# A nanobody against a Streptomyces ANTAR domain-containing protein

Target sequence: MGESEPERIAALQAEVDQMKEAMASHAVIDQAIGMMVALGRIAPDEGWQVLRDVSQHTNIKLRHIAELILIWGRRGDIPDGIRAALEDALDRYGPTQVPGTEEK

Starting nanobody: QVQLQESGGGSVQAGGSLKLSCAASGRTFSIFAMGWFRQAPGQDREFVATINWRGSTAYADSVKGRFTISRDNAKNTGYLQMNSLKPEDTAVYYCAASDDDDVGDDGDYDYWGQGTQVTVSS

Predicted starting complex, target first:
Amino acid sequence: MGESEPERIAALQAEVDQMKEAMASHAVIDQAIGMMVALGRIAPDEGWQVLRDVSQHTNIKLRHIAELILIWGRRGDIPDGIRAALEDALDRYGPTQVPGTEEK
Amino acid sequence: QVQLQESGGGSVQAGGSLKLSCAASGRTFSIFAMGWFRQAPGQDREFVATINWRGSTAYADSVKGRFTISRDNAKNTGYLQMNSLKPEDTAVYYCAASDDDDVGDDGDYDYWGQGTQVTVSS
């Protein structure tokens, strides 16, 4: 008639597993945002927007962009296409947008 | 897994305001990114706004400064406050959600509502 206890336990375990995967993804992206804050001297919200911008321009998942940036921070290696997109995005959001620029 | 239901659409004069709501089912809404899209007749579906689980937001250039996306995870509900509405904002508005915060384009959203009509008269 209704869902058995084993079926209910399995469904709850699947939800827990989904939450664990999301937490891991959130952590990786947050770490990459921190790198954008440092490199671009920008707010965390803008750091996320830099990552999203790079993801859109390269058609690579935002989580994967974040993973590559963390590898870059540790080892200095990053694909040239991603590096170019990142530099372009940081120029749009970074210090060249500081007070005293056009469109105050 | 997640069901989305929009509400709050309707007709309004140019310059007016509307607030759309997106009620979500399921206990995992708080870890999802949520977005609003719109589609006018004869046009492709257009990105409007997104909010991730941290509350960071992004907007289409055409709505920046006029629209505000927000979420209330305790109520499993997202919102789109639309101010200074223009006739070109007339469209069916869709709520969407993704089960991670990797939302580079509309192809990253897995769950969609049925849409709610917004009509802005000149």
């Amino acid at each position: 008639m209704g869902e058995s206890e084993p079926e209910r336990i399995a469904a709850l375990q699947a939800e827990v597993d989904q939450m664990k995967e999301a937490m891991a993804s959130h952590a990786v992206i947050d770490q990459a945002i921190g790198m954008m804050v440092a490199l671009g001297r920008i707010a965390p919200d803008e750091g996320w927007q830099v990552l999203r911008d790079v993801s859109q321009h390269t058609n690579i998942k935002l989580r994967h962009i974040a993973e590559l940036i963390l590898i870059w921070g540790r080892r200095g290696d990053i694909p040239d296409g991603i590096r170019a997109a990142l530099e372009d995005a940081l120029d749009r959001y970074g210090p060249t947008q500081v007070p005293g620029t056009e469109e105050k | 897994q997640v069901q989305l239901q929009e509400s709050g659409g309707g007709s309004v004069q140019a310059g007016g305001s509307l607030k759309l709501s997106c009620a979500a089912s399921g206990r995992t809404f708080s870890i999802f990114a949520m977005g609003w899209f719109r589609q006018a007749p004869g046009q492709d579906r257009e990105f409007v706004a997104t909010i991730n689980w941290r509350g960071s937001t992004a907007y289409a250039d055409s709505v920046k400064g006029r629209f505000t996306i927000s979420r209330d995870n305790a109520k499993n509900t997202g919102y789109l406050q639309m101010n200074s509405l223009k006739p070109e904002d007339t469209a069916v508005y869709y709520c969407a959600a993704s089960d991670d915060d990797d939302v580079g384009d509309d192809g990253d959203y897995d769950y969609w509502g049925q849409g709610t009509q917004v009509t802005v008269s000149s």

The site is largely helical. Binder CDR1 lies along target E15 to H26, CDR2 meets D30 and D45 to R52, and CDR3 reaches Q56, K61 and L62. Numbering is sequential along each chain, not by an antibody scheme.

All structures and binding outcomes here are computed, not measured. Each variant mutates the binder and is compared with the reference, the best design so far.

## The CDR loops along the helices

What does A58Y+G104E do? It underperforms in silico. Binder A58 packs against target W48 and R52, and G104 makes a backbone hydrogen bond to target Q56. The variant has no reliable pose, leaving the cause open.

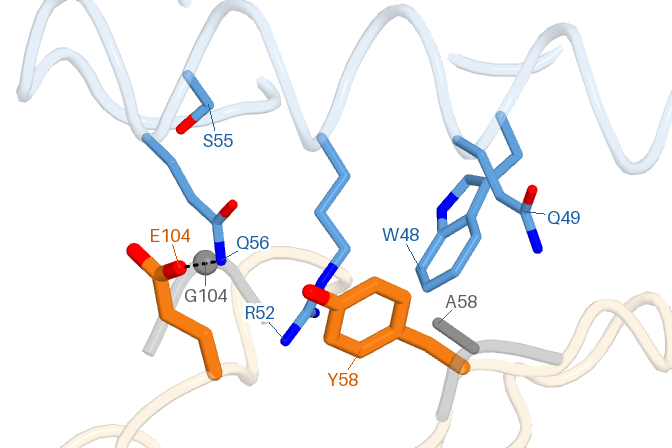
A58Y+G104E near target W48, R52 and Q56, with old side chains gray, new ones orange and target residues blue. The close-ups each come from a single predicted structure, whose polar contacts are dashed; some don't hold up in repeat predictions, and the text doesn't count them.

How does F32L+R54L fare? It is computed to be unfavorable, with an uncertain pose. Binder F32 only grazes target Q18, but R54 forms a salt bridge with target D30 that leucine cannot make, a plausible cost.

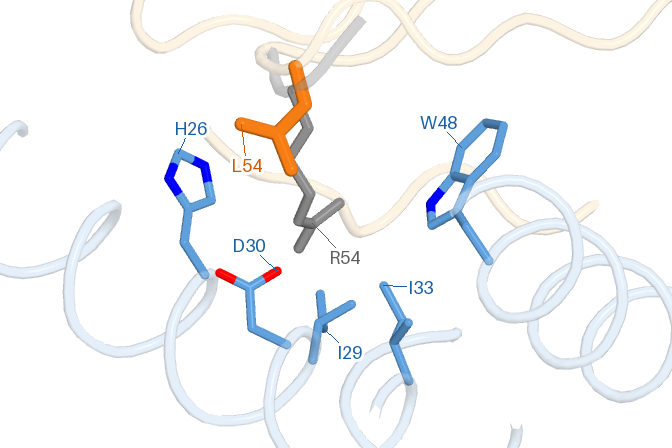
R54L near target H26, I29 and D30.

And R54Y+D102Q? This pair is predicted to weaken binding. Tyrosine also lacks the charge to pair with target D30, while glutamine replaces an aspartate resting on target L62. No dependable pose emerges to separate their effects.

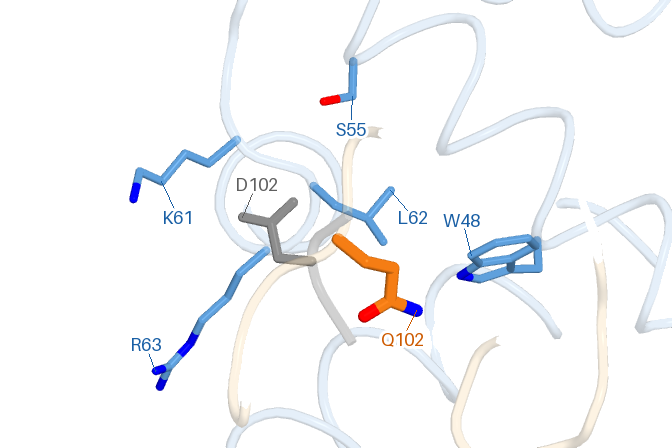
D102Q near target K61, L62 and R63.

What about S56T+G104W? It is predicted to destabilize the complex greatly and cannot be placed with confidence. Binder S56 hydrogen-bonds to target D45 and lies against W48. Threonine retains a hydroxyl, so tryptophan replacing the flexible glycine beside target Q56 is the likelier suspect.

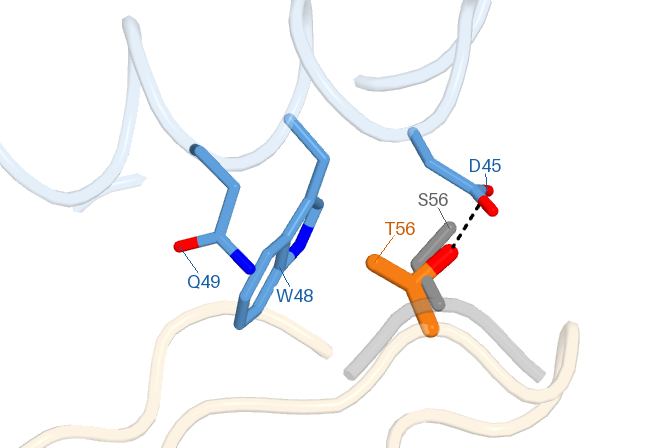
S56T near target D45, W48 and Q49.

What comes of T28Y+D99N? Predicted binding is essentially unchanged. Binder T28 sits against target M19, whereas tyrosine merely brushes E15, and binder R27 stops packing on E15. N99, like the aspartate, stays peripheral near target Q18. The starting design remains the reference.

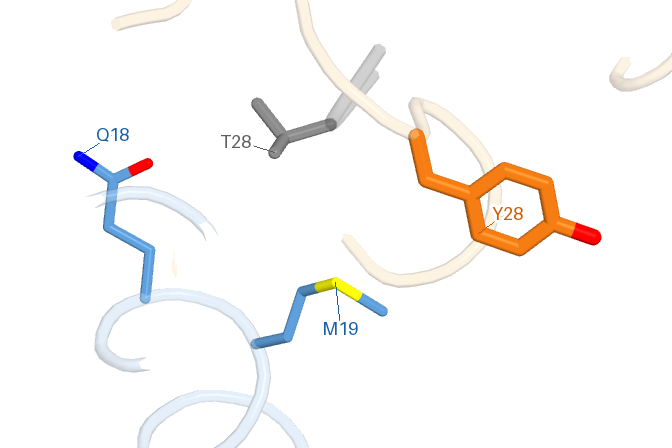
T28Y near target Q18 and M19.

How does N52I+R54F compare? It underperforms badly in silico, with no trustworthy pose. Binder N52 normally lies against target W48, and phenylalanine removes the charge facing target D30. Every loss of R54 has fared poorly, though always alongside another mutation.

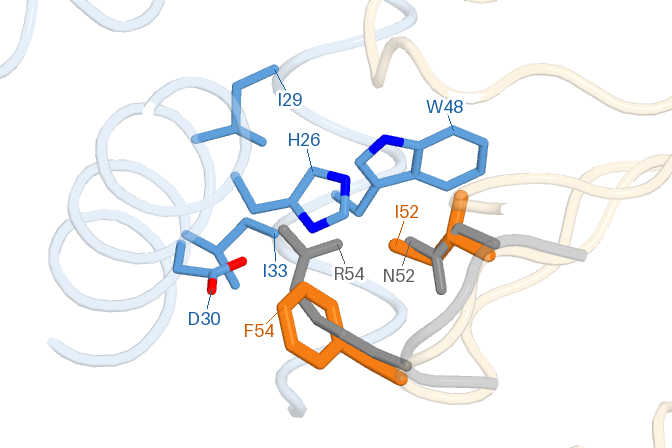
N52I+R54F near target I29, D30 and W48.

## Around target R52 and N59

What happens with A58Y+D99G? It is predicted to strengthen binding and becomes the reference. Tyrosine keeps alanine's contacts with target W48 and R52, extends to Q56 and D53, and hydrogen-bonds to D53. Its ring and hydroxyl appear to suit this mixed aromatic and polar surface. Binder G99 hardly touches the target, but may help by freeing the loop. The result also casts suspicion on G104E in the earlier A58Y pairing.

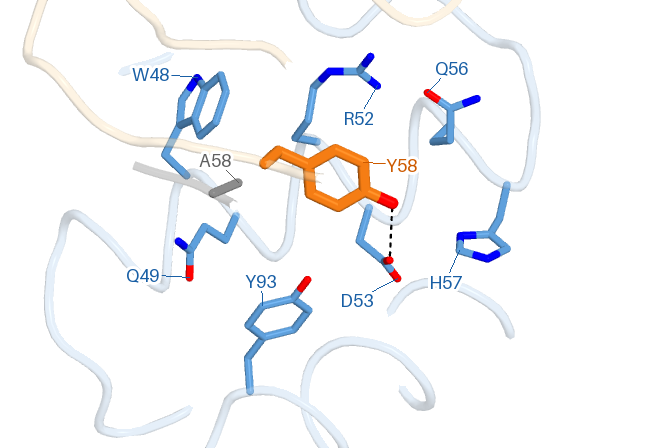
A58Y near target W48, R52, D53 and Q56.

What does D105E alone do? It outperforms in silico and is carried forward. Aspartate scarcely reaches target N59, while glutamate packs against it and forms side-chain and backbone hydrogen bonds, probably thanks to its extra length. Binder T28 also gains a hydrogen bond to target Q18, while V103 loses one to target R52.

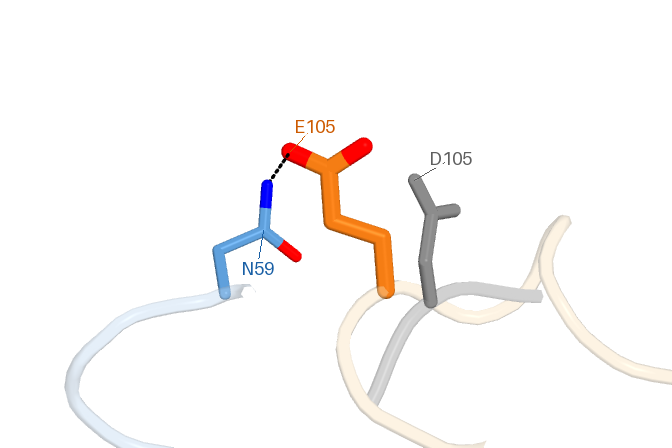
D105E near target N59.

How does I31L+Y58S turn out? It is computed to be strongly unfavorable. Leucine preserves binder I31's contacts with target M19, A22 and H26. Serine hydrogen-bonds to target R52 but gives up tyrosine's contacts with W48, D53, Q56 and Y93, the likelier source of the loss.

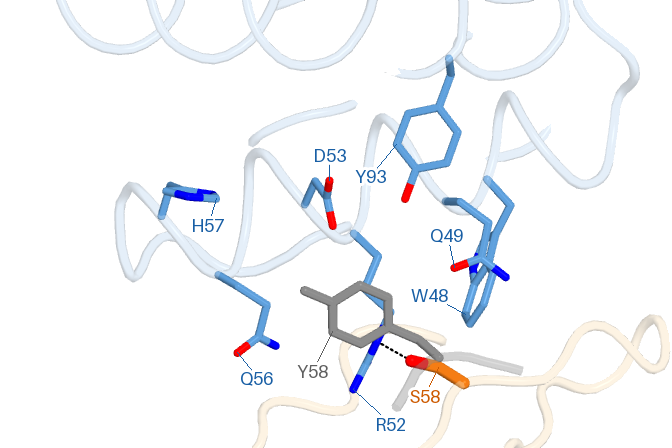
Y58S near target W48, R52, D53 and Y93.

And N52R+Y58F? It is predicted to weaken binding sharply, and its pose is unreliable. Phenylalanine lacks the hydroxyl that bonds to target D53, and arginine may crowd target W48, where asparagine sat. Either could be responsible.

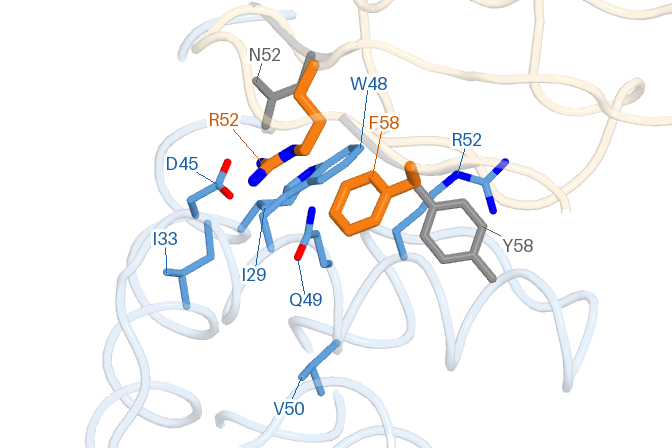
N52R+Y58F laid onto the earlier design's pose, near target D45, W48 and R52.

What follows from W53T+Y58R? The pair underperforms by a wide margin in silico, again without a credible pose. Threonine removes the binder's ring from target H26 and I29, while arginine would bring positive charge toward target R52.

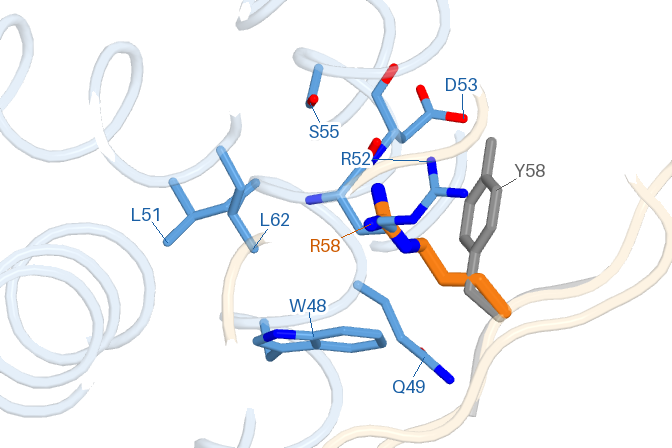
Y58R laid onto the earlier design's pose, near target W48, R52 and D53.

## Beside target H26 and W48

What is the effect of W53F+Y109D? It is predicted to stabilize the complex and becomes the reference. Phenylalanine stays against target H26 but leaves I29. Binder Y109 only skimmed target R52, and aspartate makes no lasting contact. Meanwhile, binder D101 gains packing on target H26 and a backbone hydrogen bond to W48, as other contacts fade. CDR3 may settle better, but the mutated residues' own contacts do not explain the gain.

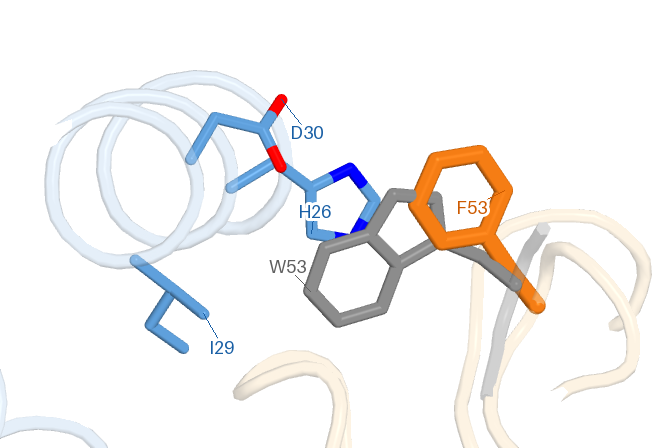
W53F near target H26, I29 and D30.

What does S56A change? It is computed to be about neutral and is not kept. In this reference, serine simply rests on target W48, and alanine contacts both W48 and D45. The hydroxyl seems dispensable.

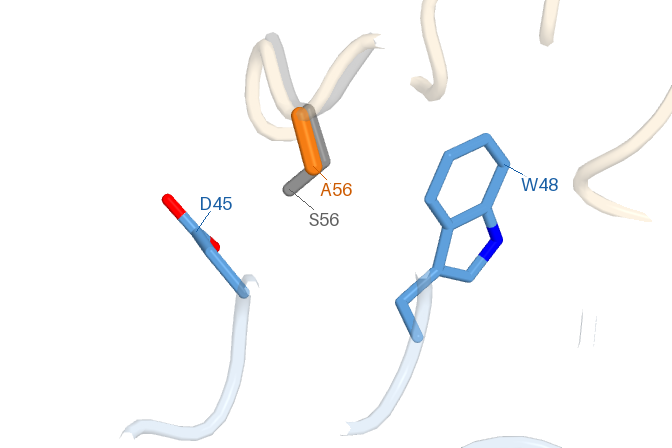
S56A near target D45 and W48.

## From target E15 and S25 across to R52

How does R27P+D100E perform? It is computed to be unfavorable. Proline still touches target E15 but forfeits arginine's salt bridge. Glutamate loses binder D100's hydrogen bond to target S25, so the extra length apparently does not suit this spot. A new salt bridge from binder D106 to target K61 does not compensate.

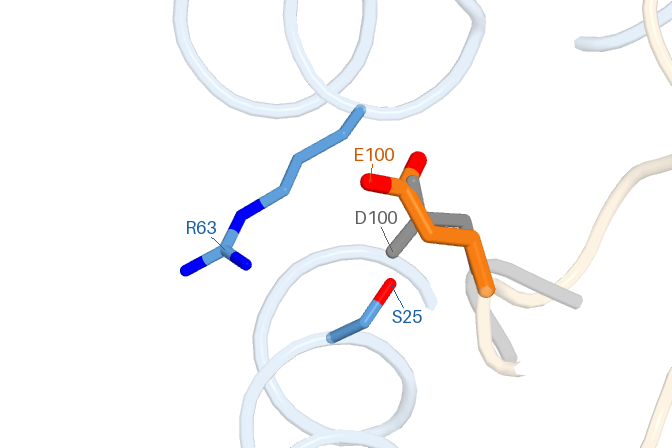
D100E near target S25 and R63.

What about T28Y on its own? It underperforms in silico. Tyrosine packs on target M19 as threonine does, but loses the hydrogen bond to Q18. That bond was absent from the starting design, which may explain why the earlier variant containing T28Y was neutral.

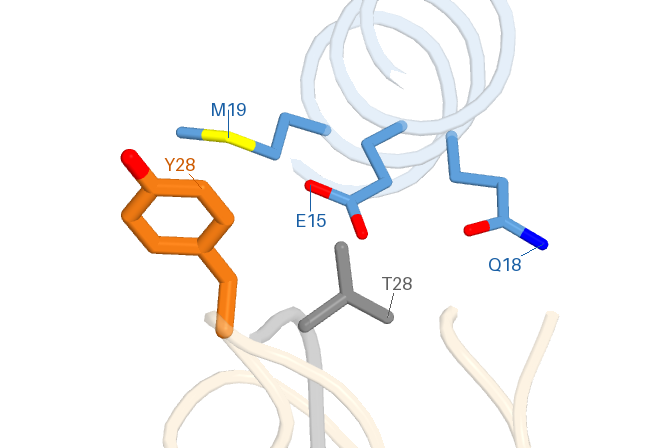
T28Y near target E15, Q18 and M19.

And I31Y+D100S? This variant is predicted to weaken binding. Tyrosine retains target M19 but loses isoleucine's packing on A22 and backbone bond to H26, perhaps because it is too bulky. Serine lacks aspartate's hydrogen bond to target S25, and binder F47 and D102 no longer pack against target R52.

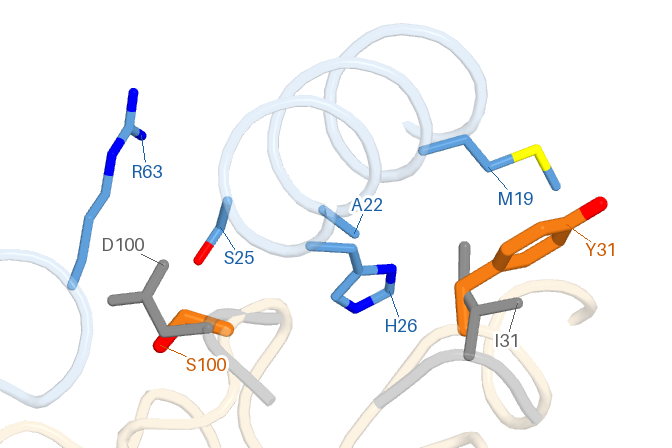
I31Y+D100S near target M19, A22, S25 and H26.

What does Y58R+D100G give? It is predicted to destabilize the complex severely. Arginine trades tyrosine's broad contacts for a position close to target R52, where like charges probably repel. Glycine gives up the bond to target S25, and binder F47 and T50 lose contact with target R52.

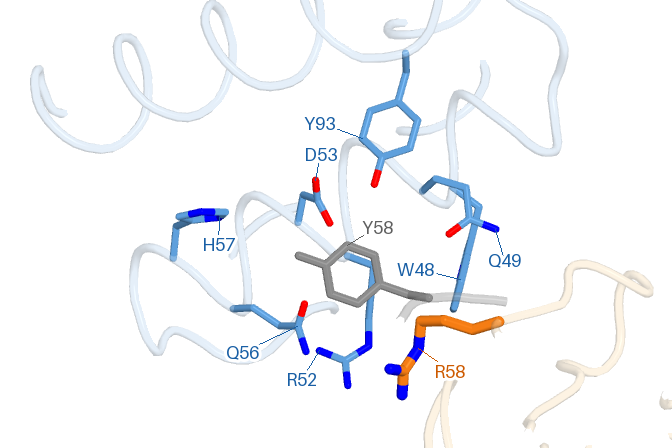
Y58R near target W48, R52, D53 and Y93.

## The complex as a whole

The best design carries W53F+A58Y+D99G+D105E+Y109D. It far outperforms the start in silico, with a confidently predicted interface.

Final sequence: QVQLQESGGGSVQAGGSLKLSCAASGRTFSIFAMGWFRQAPGQDREFVATINFRGSTYYADSVKGRFTISRDNAKNTGYLQMNSLKPEDTAVYYCAASGDDDVGEDGDDDYWGQGTQVTVSS

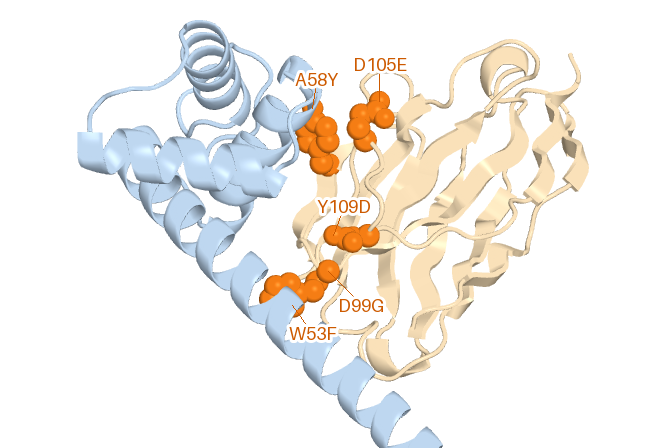
The final complex, with the target pale blue, the binder pale orange and side chains that differ from the start as orange spheres.

The predictions favor a binder that covers target W48 and R52. Tyrosine at binder position 58 spans both and hydrogen-bonds to target D53, while binder F47, T50 and D102 surround target R52, with D102 supplying a salt bridge. Along the target's E15 to D30 stretch, they favor arginines at binder 27 and 54 for the acidic residues, threonine at 28 for Q18, an aliphatic side chain at 31, phenylalanine at 53 for H26, and aspartate at 100 for S25. Glutamate at 105 is favored too, although its contact with target N59 is not evident in the final model. Binder 56 accepts serine or alanine.

The predictions argue against positive charge near target R52, replacing binder Y58, N52, R54 or G104, and tyrosine at 28 or 31. Most of these warnings rest on paired mutations, so they are tendencies rather than isolated effects.